# Reading a minibinder interface on a CSN8/PSMD8/EIF3K domain

A phenylalanine on a helix, flanked by leucines, is the landmark of this site on a CSN8/PSMD8/EIF3K domain-containing protein from fabids. Facing it is a helical minibinder of 63 residues.

Target sequence, possibly one domain of the protein: MGREKETTKVAYAVEQLVAFNRYNPDILPDLENYVNDQVSSQTYSLDANLCLLRLYQFEPEKMSSQIVARILVKALMAMPAPDFSLCLFLIPERVQMEEQFKTLIVLSHYLETGRFRQFWDEAAKSRHIVEAVPGFEQAIQGPLT

Starting binder: NREREKERKRRFFILLIKRLFKGDPDFEEFLRNGGKPKTPVQKKIAYLLKPLIKSFIRIVRSL

This is the structural model for those sequences.
């Protein structure tokens, strides 16, 4: 259970950063590393990810499209929770027009409207985006099917 | 229905604000000041809120 104990310790440390350093851009690398940890450990923290997206508003030149895409895939996996829509408010319109983000937005619409056949067809065309996040298929098939 | 979708987006925007600023003493003080920033952190809060409100209005108008 070393992995579980280490994941809990990291999550607690990040909660402290979000609670007490939420406006400090120096925590960006820690929050970015935590996004990657959420992906590899199949964990999820909306509050940490929203804090990261907020800091990108202050430091737009430091925005990583890869990190943002991972945040959005995790939020998609949290449906029917509104998390994906919440994240989009913090993402600039120009970034949303990039092909990978347009794809994720289309996927979110299919899930929101119950168009699961269309969702899986579109996801299959965009495997490189969603398959980078372990557990994607299971998260969608479980609570949404 | 466009009006139902606008209401849904409005609810999500309010939820976002609540999540971003939950337990945030700087935001609470900013509100007590009537939305007038008095500290560097409060100026960051005002800076963040302006584009968020603009983005929300754009999304609602596009529906």
């Amino acid at each position: 259970m070393g992995r579980e104990k280490e994941t809990t310790k990291v999550a607690y440390a990040v909660e402290q950063l979000v609670a007490f350093n939420r406006y400090n851009p120096d925590i960006l690398p820690d929050l970015e590393n935590y996004v990657n940890d959420q992906v590899s450990s199949q964990t999820y923290s909306l509050d940490a990810n929203l804090c990261l997206l907020r800091l990108y508003q202050f430091e737009p030149e430091k925005m990583s499209s890869q990190i943002v895409a991972r945040i959005l895939v995790k939020a998609l996996m949290a449906m029917p929770a509104p998390d994906f829509s919440l994240c989009l408010f913090l993402i600039p319109e120009r970034v949303q027009m990039e092909e990978q983000f347009k794809t994720l937005i289309v996927l979110s619409h299919y899930l929101e409207t119950g168009r699961f056949r269309q969702f899986w067809d579109e996801a299959a065309k965009s495997r490189h985006i969603v398959e980078a996040v372990p557990g994607f298929e299971q998260a969608i098939q479980g609570p949404l099917t | 229905n466009r009006e139902r979708e606008k209401e849904r987006k409005r609810r999500f925007f309010i939820l976002l604000i609540k999540r971003l600023f939950k337990g945030d003493p700087d935001f609470e003080e900013f509100l007590r000041n009537g939305g007038k920033p008095k500290t560097p952190v409060q100026k960051k809060i005002a800076y963040l809120l302006k584009p968020l409100i603009k983005s929300f209005i754009r999304i609602v108008r596009s529906l």

All structures and binding effects here come from computer prediction, with no laboratory measurement behind them.

The landmark is target F89. Initially, binder helix 1 lies across it and target L50, L86 and L90, while binder helix 3 runs from target Y23 and F58 past F89 to E93. Mutations always refer to the binder. Each design is built on, and compared with, the best so far, called the template.

## 1. Positions 12 and 45

What do F12Y and I45L do to the starting binder?

Prediction: The design underperforms in silico. In helix 1, F12 rests on target P82 and S85, whereas Y12 only grazes P82, and binder R8 loses its salt bridge to target E112. In helix 3, L45 keeps the contact with target Y23. The added hydroxyl at 12 may suit this largely nonpolar spot poorly.

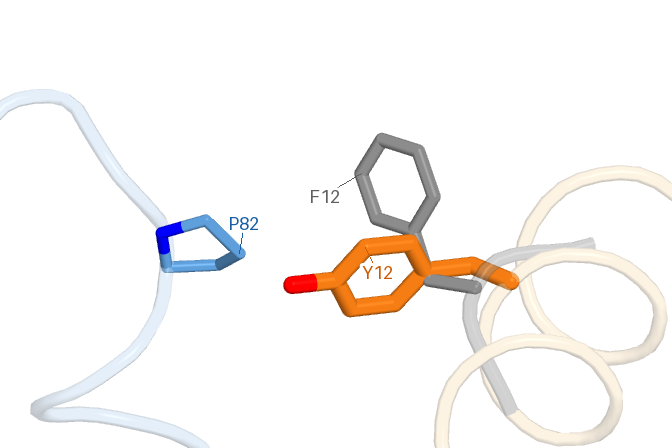
F12Y near target P82, with the old binder overlaid on the new pose; old side chains are gray, new ones orange and target residues blue. Throughout, dashed lines are the polar contacts of just the one model drawn; the text counts only contacts that most of the models share.

## 2. Positions 20 and 52

How does the binder respond to L20V with L52F?

Prediction: Predicted affinity falls. At the end of helix 1, V20 gains target F89 but loses L50 and the backbone hydrogen bond to target R22. In helix 3, F52 keeps target F89 but loses L90. Both mutations are hydrophobic, so shape is the likely issue. The template stays.

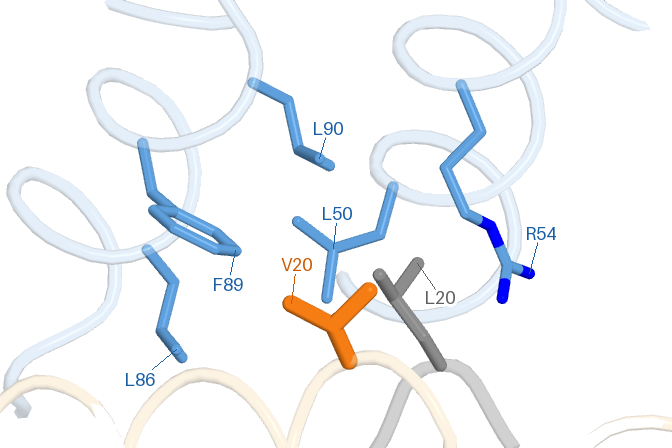
L20V among target L50, R54, L86, F89 and L90.

## 3. Positions 20 and 44

What follows from L20D and K44I?

Prediction: Predicted affinity falls sharply. The complex cannot be modelled reliably, so the new contacts are unknown. Aspartate puts a charge where leucine meets target L50 and L90, which is probably costly. Isoleucine cannot supply the side-chain hydrogen bond from binder K44, in helix 3, to the backbone of target Y23.

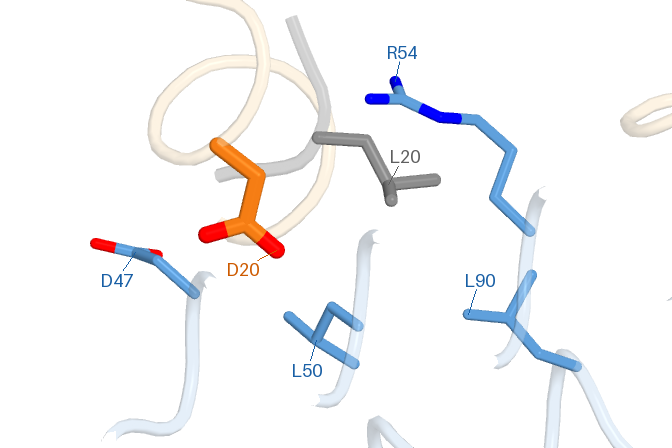
L20D placed on the template's pose, near target D47, L50, R54 and L90.

## 4. Positions 12 and 41

How do F12K and V41S fare?

Prediction: This pair underperforms in silico. K12 finds no lasting partner, and binder L15 and L16 lose contact with target L86 and L50, respectively. S41, in helix 3, still meets target Y23. Losing the nonpolar ring at 12 plausibly loosens helix 1.

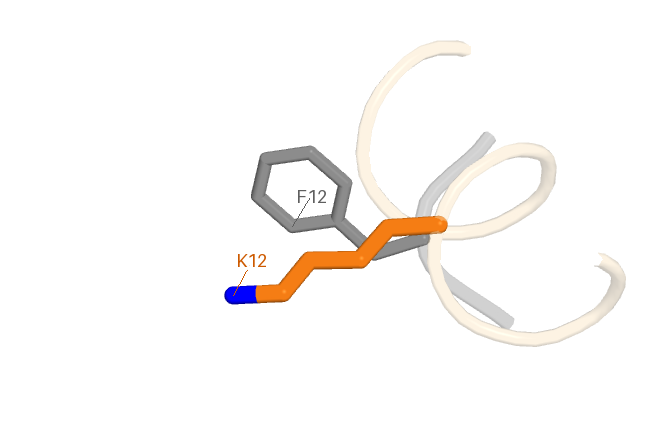
F12K, with the old binder overlaid on the new pose and no target residue near enough to draw.

## 5. Positions 16 and 19

What happens with L16E and R19N in helix 1?

Prediction: The design underperforms badly in silico, and no trustworthy pose emerges. In the template, L16 nestles among target L50, L86, F89 and L90, while R19 pairs with target D47. Burying glutamate and giving up that salt bridge could each account for the drop.

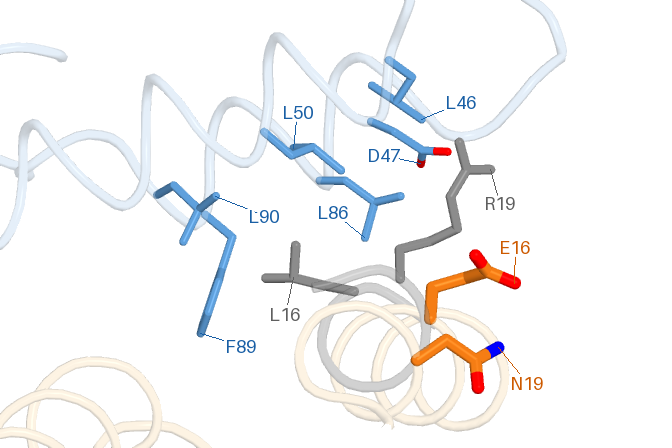
L16E and R19N, shown with target L46, D47, L50, L86, F89 and L90.

## 6. Positions 47 and 59

What comes of Y47F and I59L in helix 3?

Prediction: Predicted affinity rises, and this design becomes the template. F47 lies against target F58 as the tyrosine does, suggesting that the hydroxyl is dispensable. L59 has less contact with target F89, while binder F12 now reaches that ring. These small shifts do not clearly explain the gain.

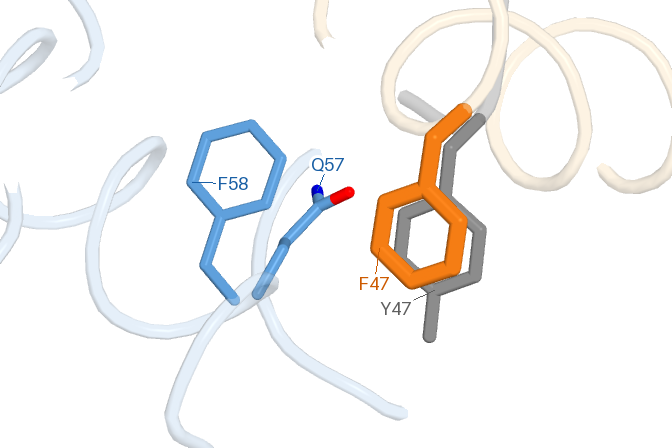
Y47F beside target Q57 and F58.

## 7. Positions 15 and 20

How does helix 1 take L15I and L20M?

Prediction: The result is a large fall in predicted affinity. I15 loses the leucine's hold on target P82 and L86. M20 shifts from target L50 toward L86 and F89, and binder F12 comes off S85 and F89. Even similar hydrophobic side chains seem able to upset this packing.

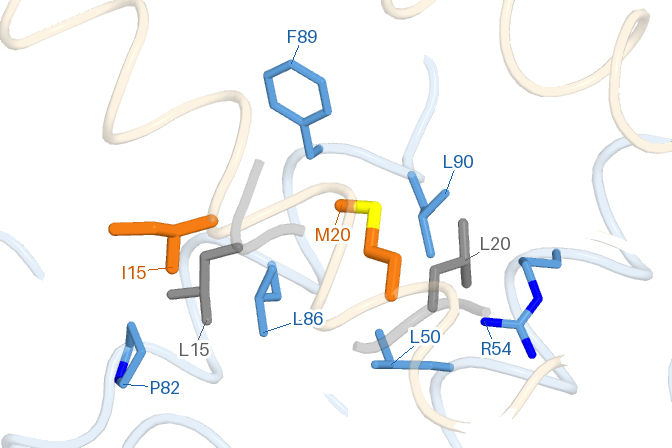
L15I and L20M with target L50, R54, P82, L86, F89 and L90.

## 8. Positions 12 and 48

What is the effect of F12L with L48Q?

Prediction: The design outperforms the template in silico and replaces it. L12 keeps target L86 and F89, trading S85 for P82. In helix 3, L48 merely leans on target R54 and Q57, whereas Q48 hydrogen-bonds to both and also reaches F58. An amide plausibly suits these polar neighbours better, though either mutation may contribute.

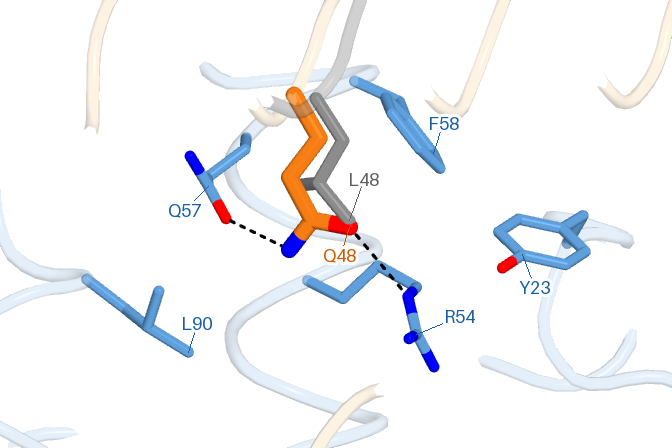
L48Q among target Y23, R54, Q57, F58 and L90.

## 9. Positions 13 and 58

Where do F13V and R58K lead?

Prediction: Predicted affinity falls. V13, in helix 1, still touches target F89, but with a smaller side chain. In helix 3, K58 fails to keep the arginine's salt bridge to target E93, so positive charge alone may not suffice there. Neither mutation is kept.

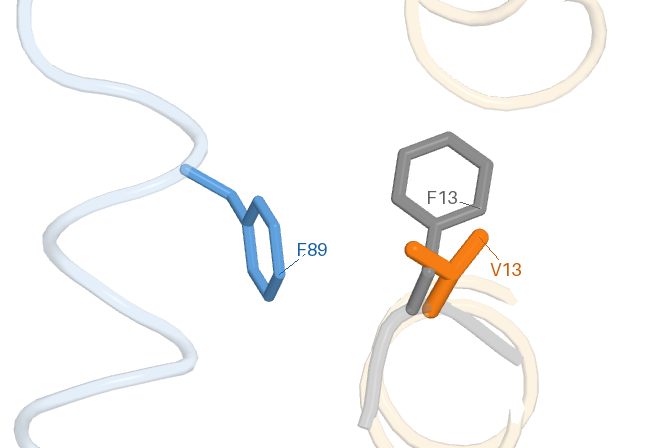
F13V next to target F89.

## 10. Positions 44 and 56

How does helix 3 respond to K44E and F56Y?

Prediction: This design underperforms by a wide margin in silico. E44 loses the lysine's contacts with target Y23 and F58, and binder Q48 loses its hydrogen bonds to target R54 and Q57. Position 56 only brushes target F89 either way. The charge reversal is the likelier cause, since glutamate cannot donate a hydrogen bond to a backbone carbonyl.

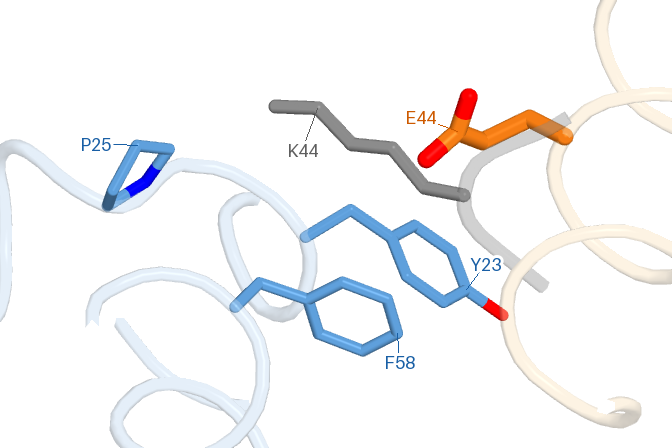
K44E near target Y23, P25 and F58.

## 11. Positions 12 and 47

What do L12R and F47N bring?

Prediction: Predicted affinity falls steeply. R12 gains a hydrogen bond to target S85 and a salt bridge to E112, but gives up L86 and F89. N47 loses the contact with target F58. The new polar bonds apparently cannot repay the lost hydrophobic packing.

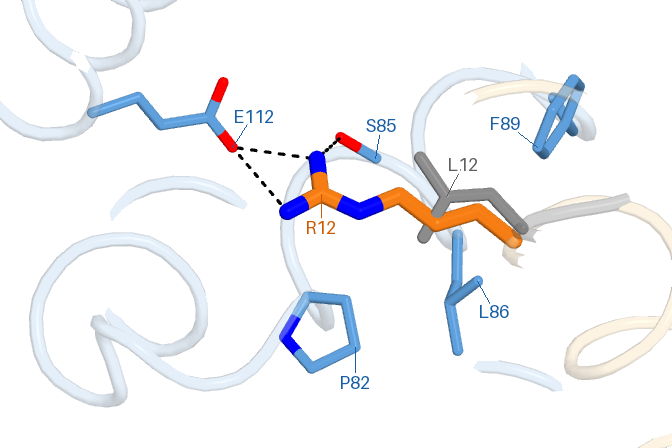
L12R with target P82, S85, L86, F89 and E112.

## 12. Positions 51 and 59

What changes with P51A and L59I in helix 3?

Prediction: The design outperforms in silico and becomes the template. A51 only skims target Q57, but the restored I59 settles against target F89, as do binder L52 and F56. Binder S55 gains a hydrogen bond to that residue's backbone. Removing a mid-helix proline may let the helix sit better, although the pair does not separate the two effects.

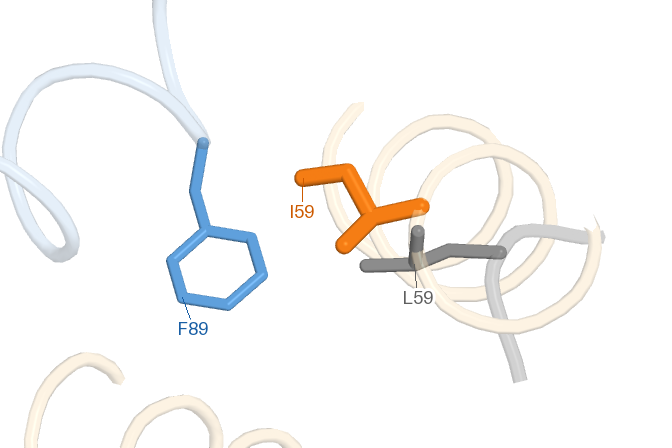
L59I beside target F89.

## 13. Positions 19 and 44

What results from R19E together with K44E?

Prediction: Predicted affinity falls a long way. E19 replaces the salt bridge to target D47 with a likely repulsion between negative charges. E44 keeps target F58 but loses Y23, hydrogen bond included. Farther along helix 3, binder L52 leaves target F89 and L90.

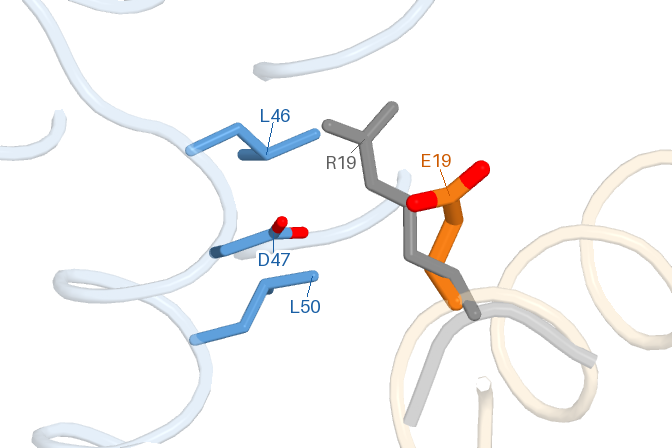
R19E near target L46, D47 and L50.

## 14. Positions 13 and 52

How do F13M and L52N compare with the template?

Prediction: Together they underperform heavily in silico. M13 scarcely reaches target F89, and polar N52 loses both F89 and L90. The hydrogen bond from binder S55 and the packing of binder F56 go too. Uncovering the target's phenylalanine from both helices probably explains the loss.

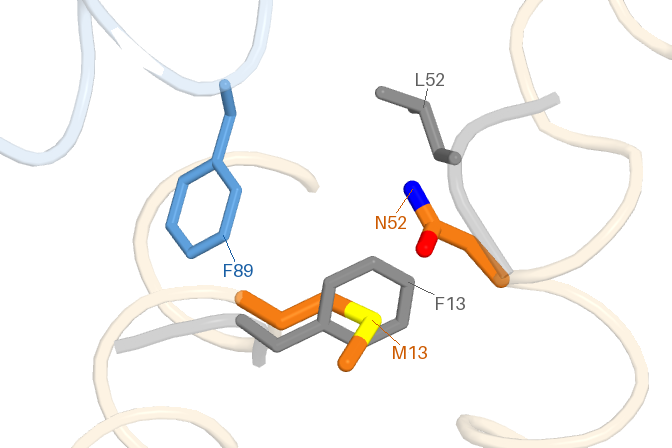
F13M and L52N around target F89, with the old binder overlaid on the new pose.

## 15. Positions 24 and 26

What about D24S in the loop and D26V in helix 2?

Prediction: Predicted affinity is essentially unchanged, so the template stays. S24 gives up the salt bridge to target R22 but keeps the hydrogen bond to Y23, and V26 adds packing against that tyrosine. The changes may offset each other, or this edge may simply be tolerant.

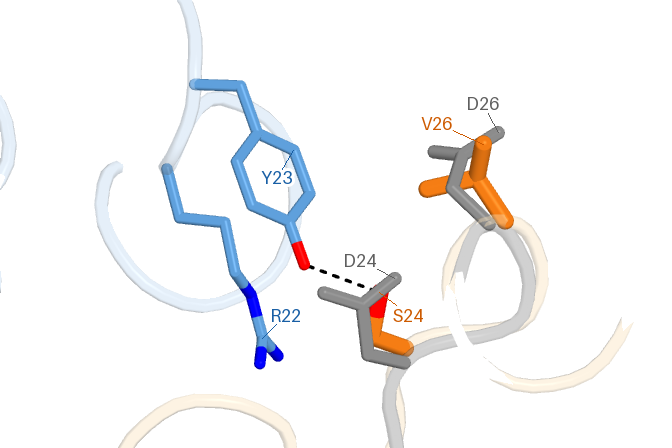
D24S and D26V beside target R22 and Y23.

## 16. Positions 20 and 44

What is the outcome of L20W and K44N?

Prediction: The design underperforms markedly in silico. W20 leaves target L90 for R22, C51 and R54, perhaps because it is too bulky for the leucine's place. The shorter N44 still touches target Y23 and F58 but loses the backbone hydrogen bond, and binder Q48 no longer bonds to target Q57.

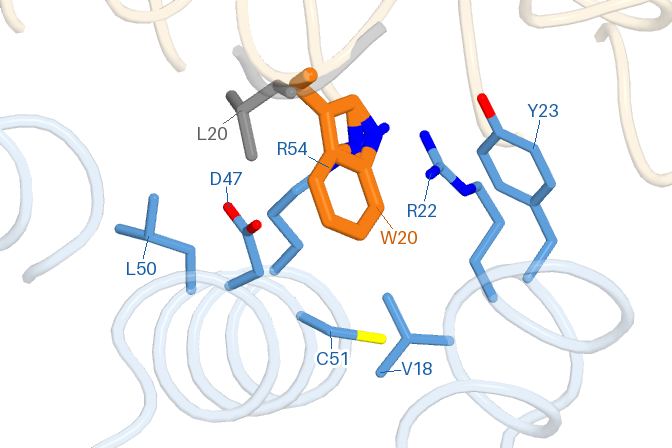
W20, introduced by L20W, among target R22, Y23, L50, C51 and R54.

## The best design

Design 12 is the best overall. It carries F12L, Y47F, L48Q and P51A, with position 59 back at isoleucine. Its interface is modelled with confidence, and it far outperforms the starting binder in silico.

Final binder: NREREKERKRRLFILLIKRLFKGDPDFEEFLRNGGKPKTPVQKKIAFQLKALIKSFIRIVRSL

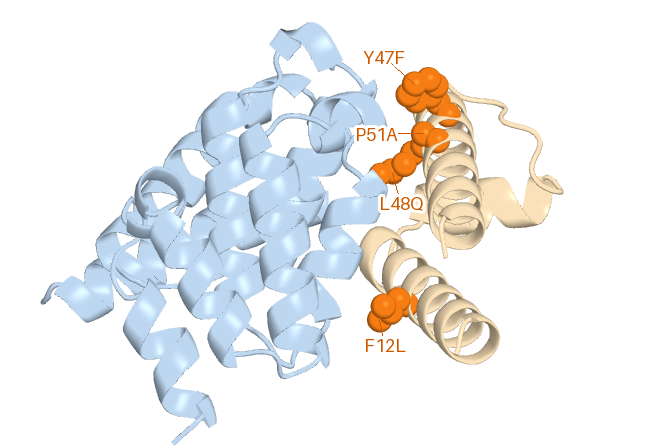
The final complex, with the target pale blue, the binder pale orange and side chains that differ from the start as orange spheres.

## What this target wants

Because mutations come in pairs, preferences at single positions are inferences. The predictions favor hydrophobic cover over target F89 and its neighbouring leucines: binder leucines at 12, 15, 16, 20 and 52, with F13, F56 and I59 around the ring. They also favor an aromatic residue at 47 against target F58, and alanine over proline at 51.

At the polar rim, they favor binder R19 opposite target D47, K44 reaching the backbone of target Y23, Q48 bonding to target R54 and Q57, and R58 near target E93. Binder positions 24 and 26 appear more forgiving.

The predictions argue against polar or charged side chains at 12, 16, 20 and 52, and against negative charge at 19 or 44. Every design that replaces binder L20 or K44 underperforms in silico, even when the replacement at 20 is hydrophobic, so both are best kept.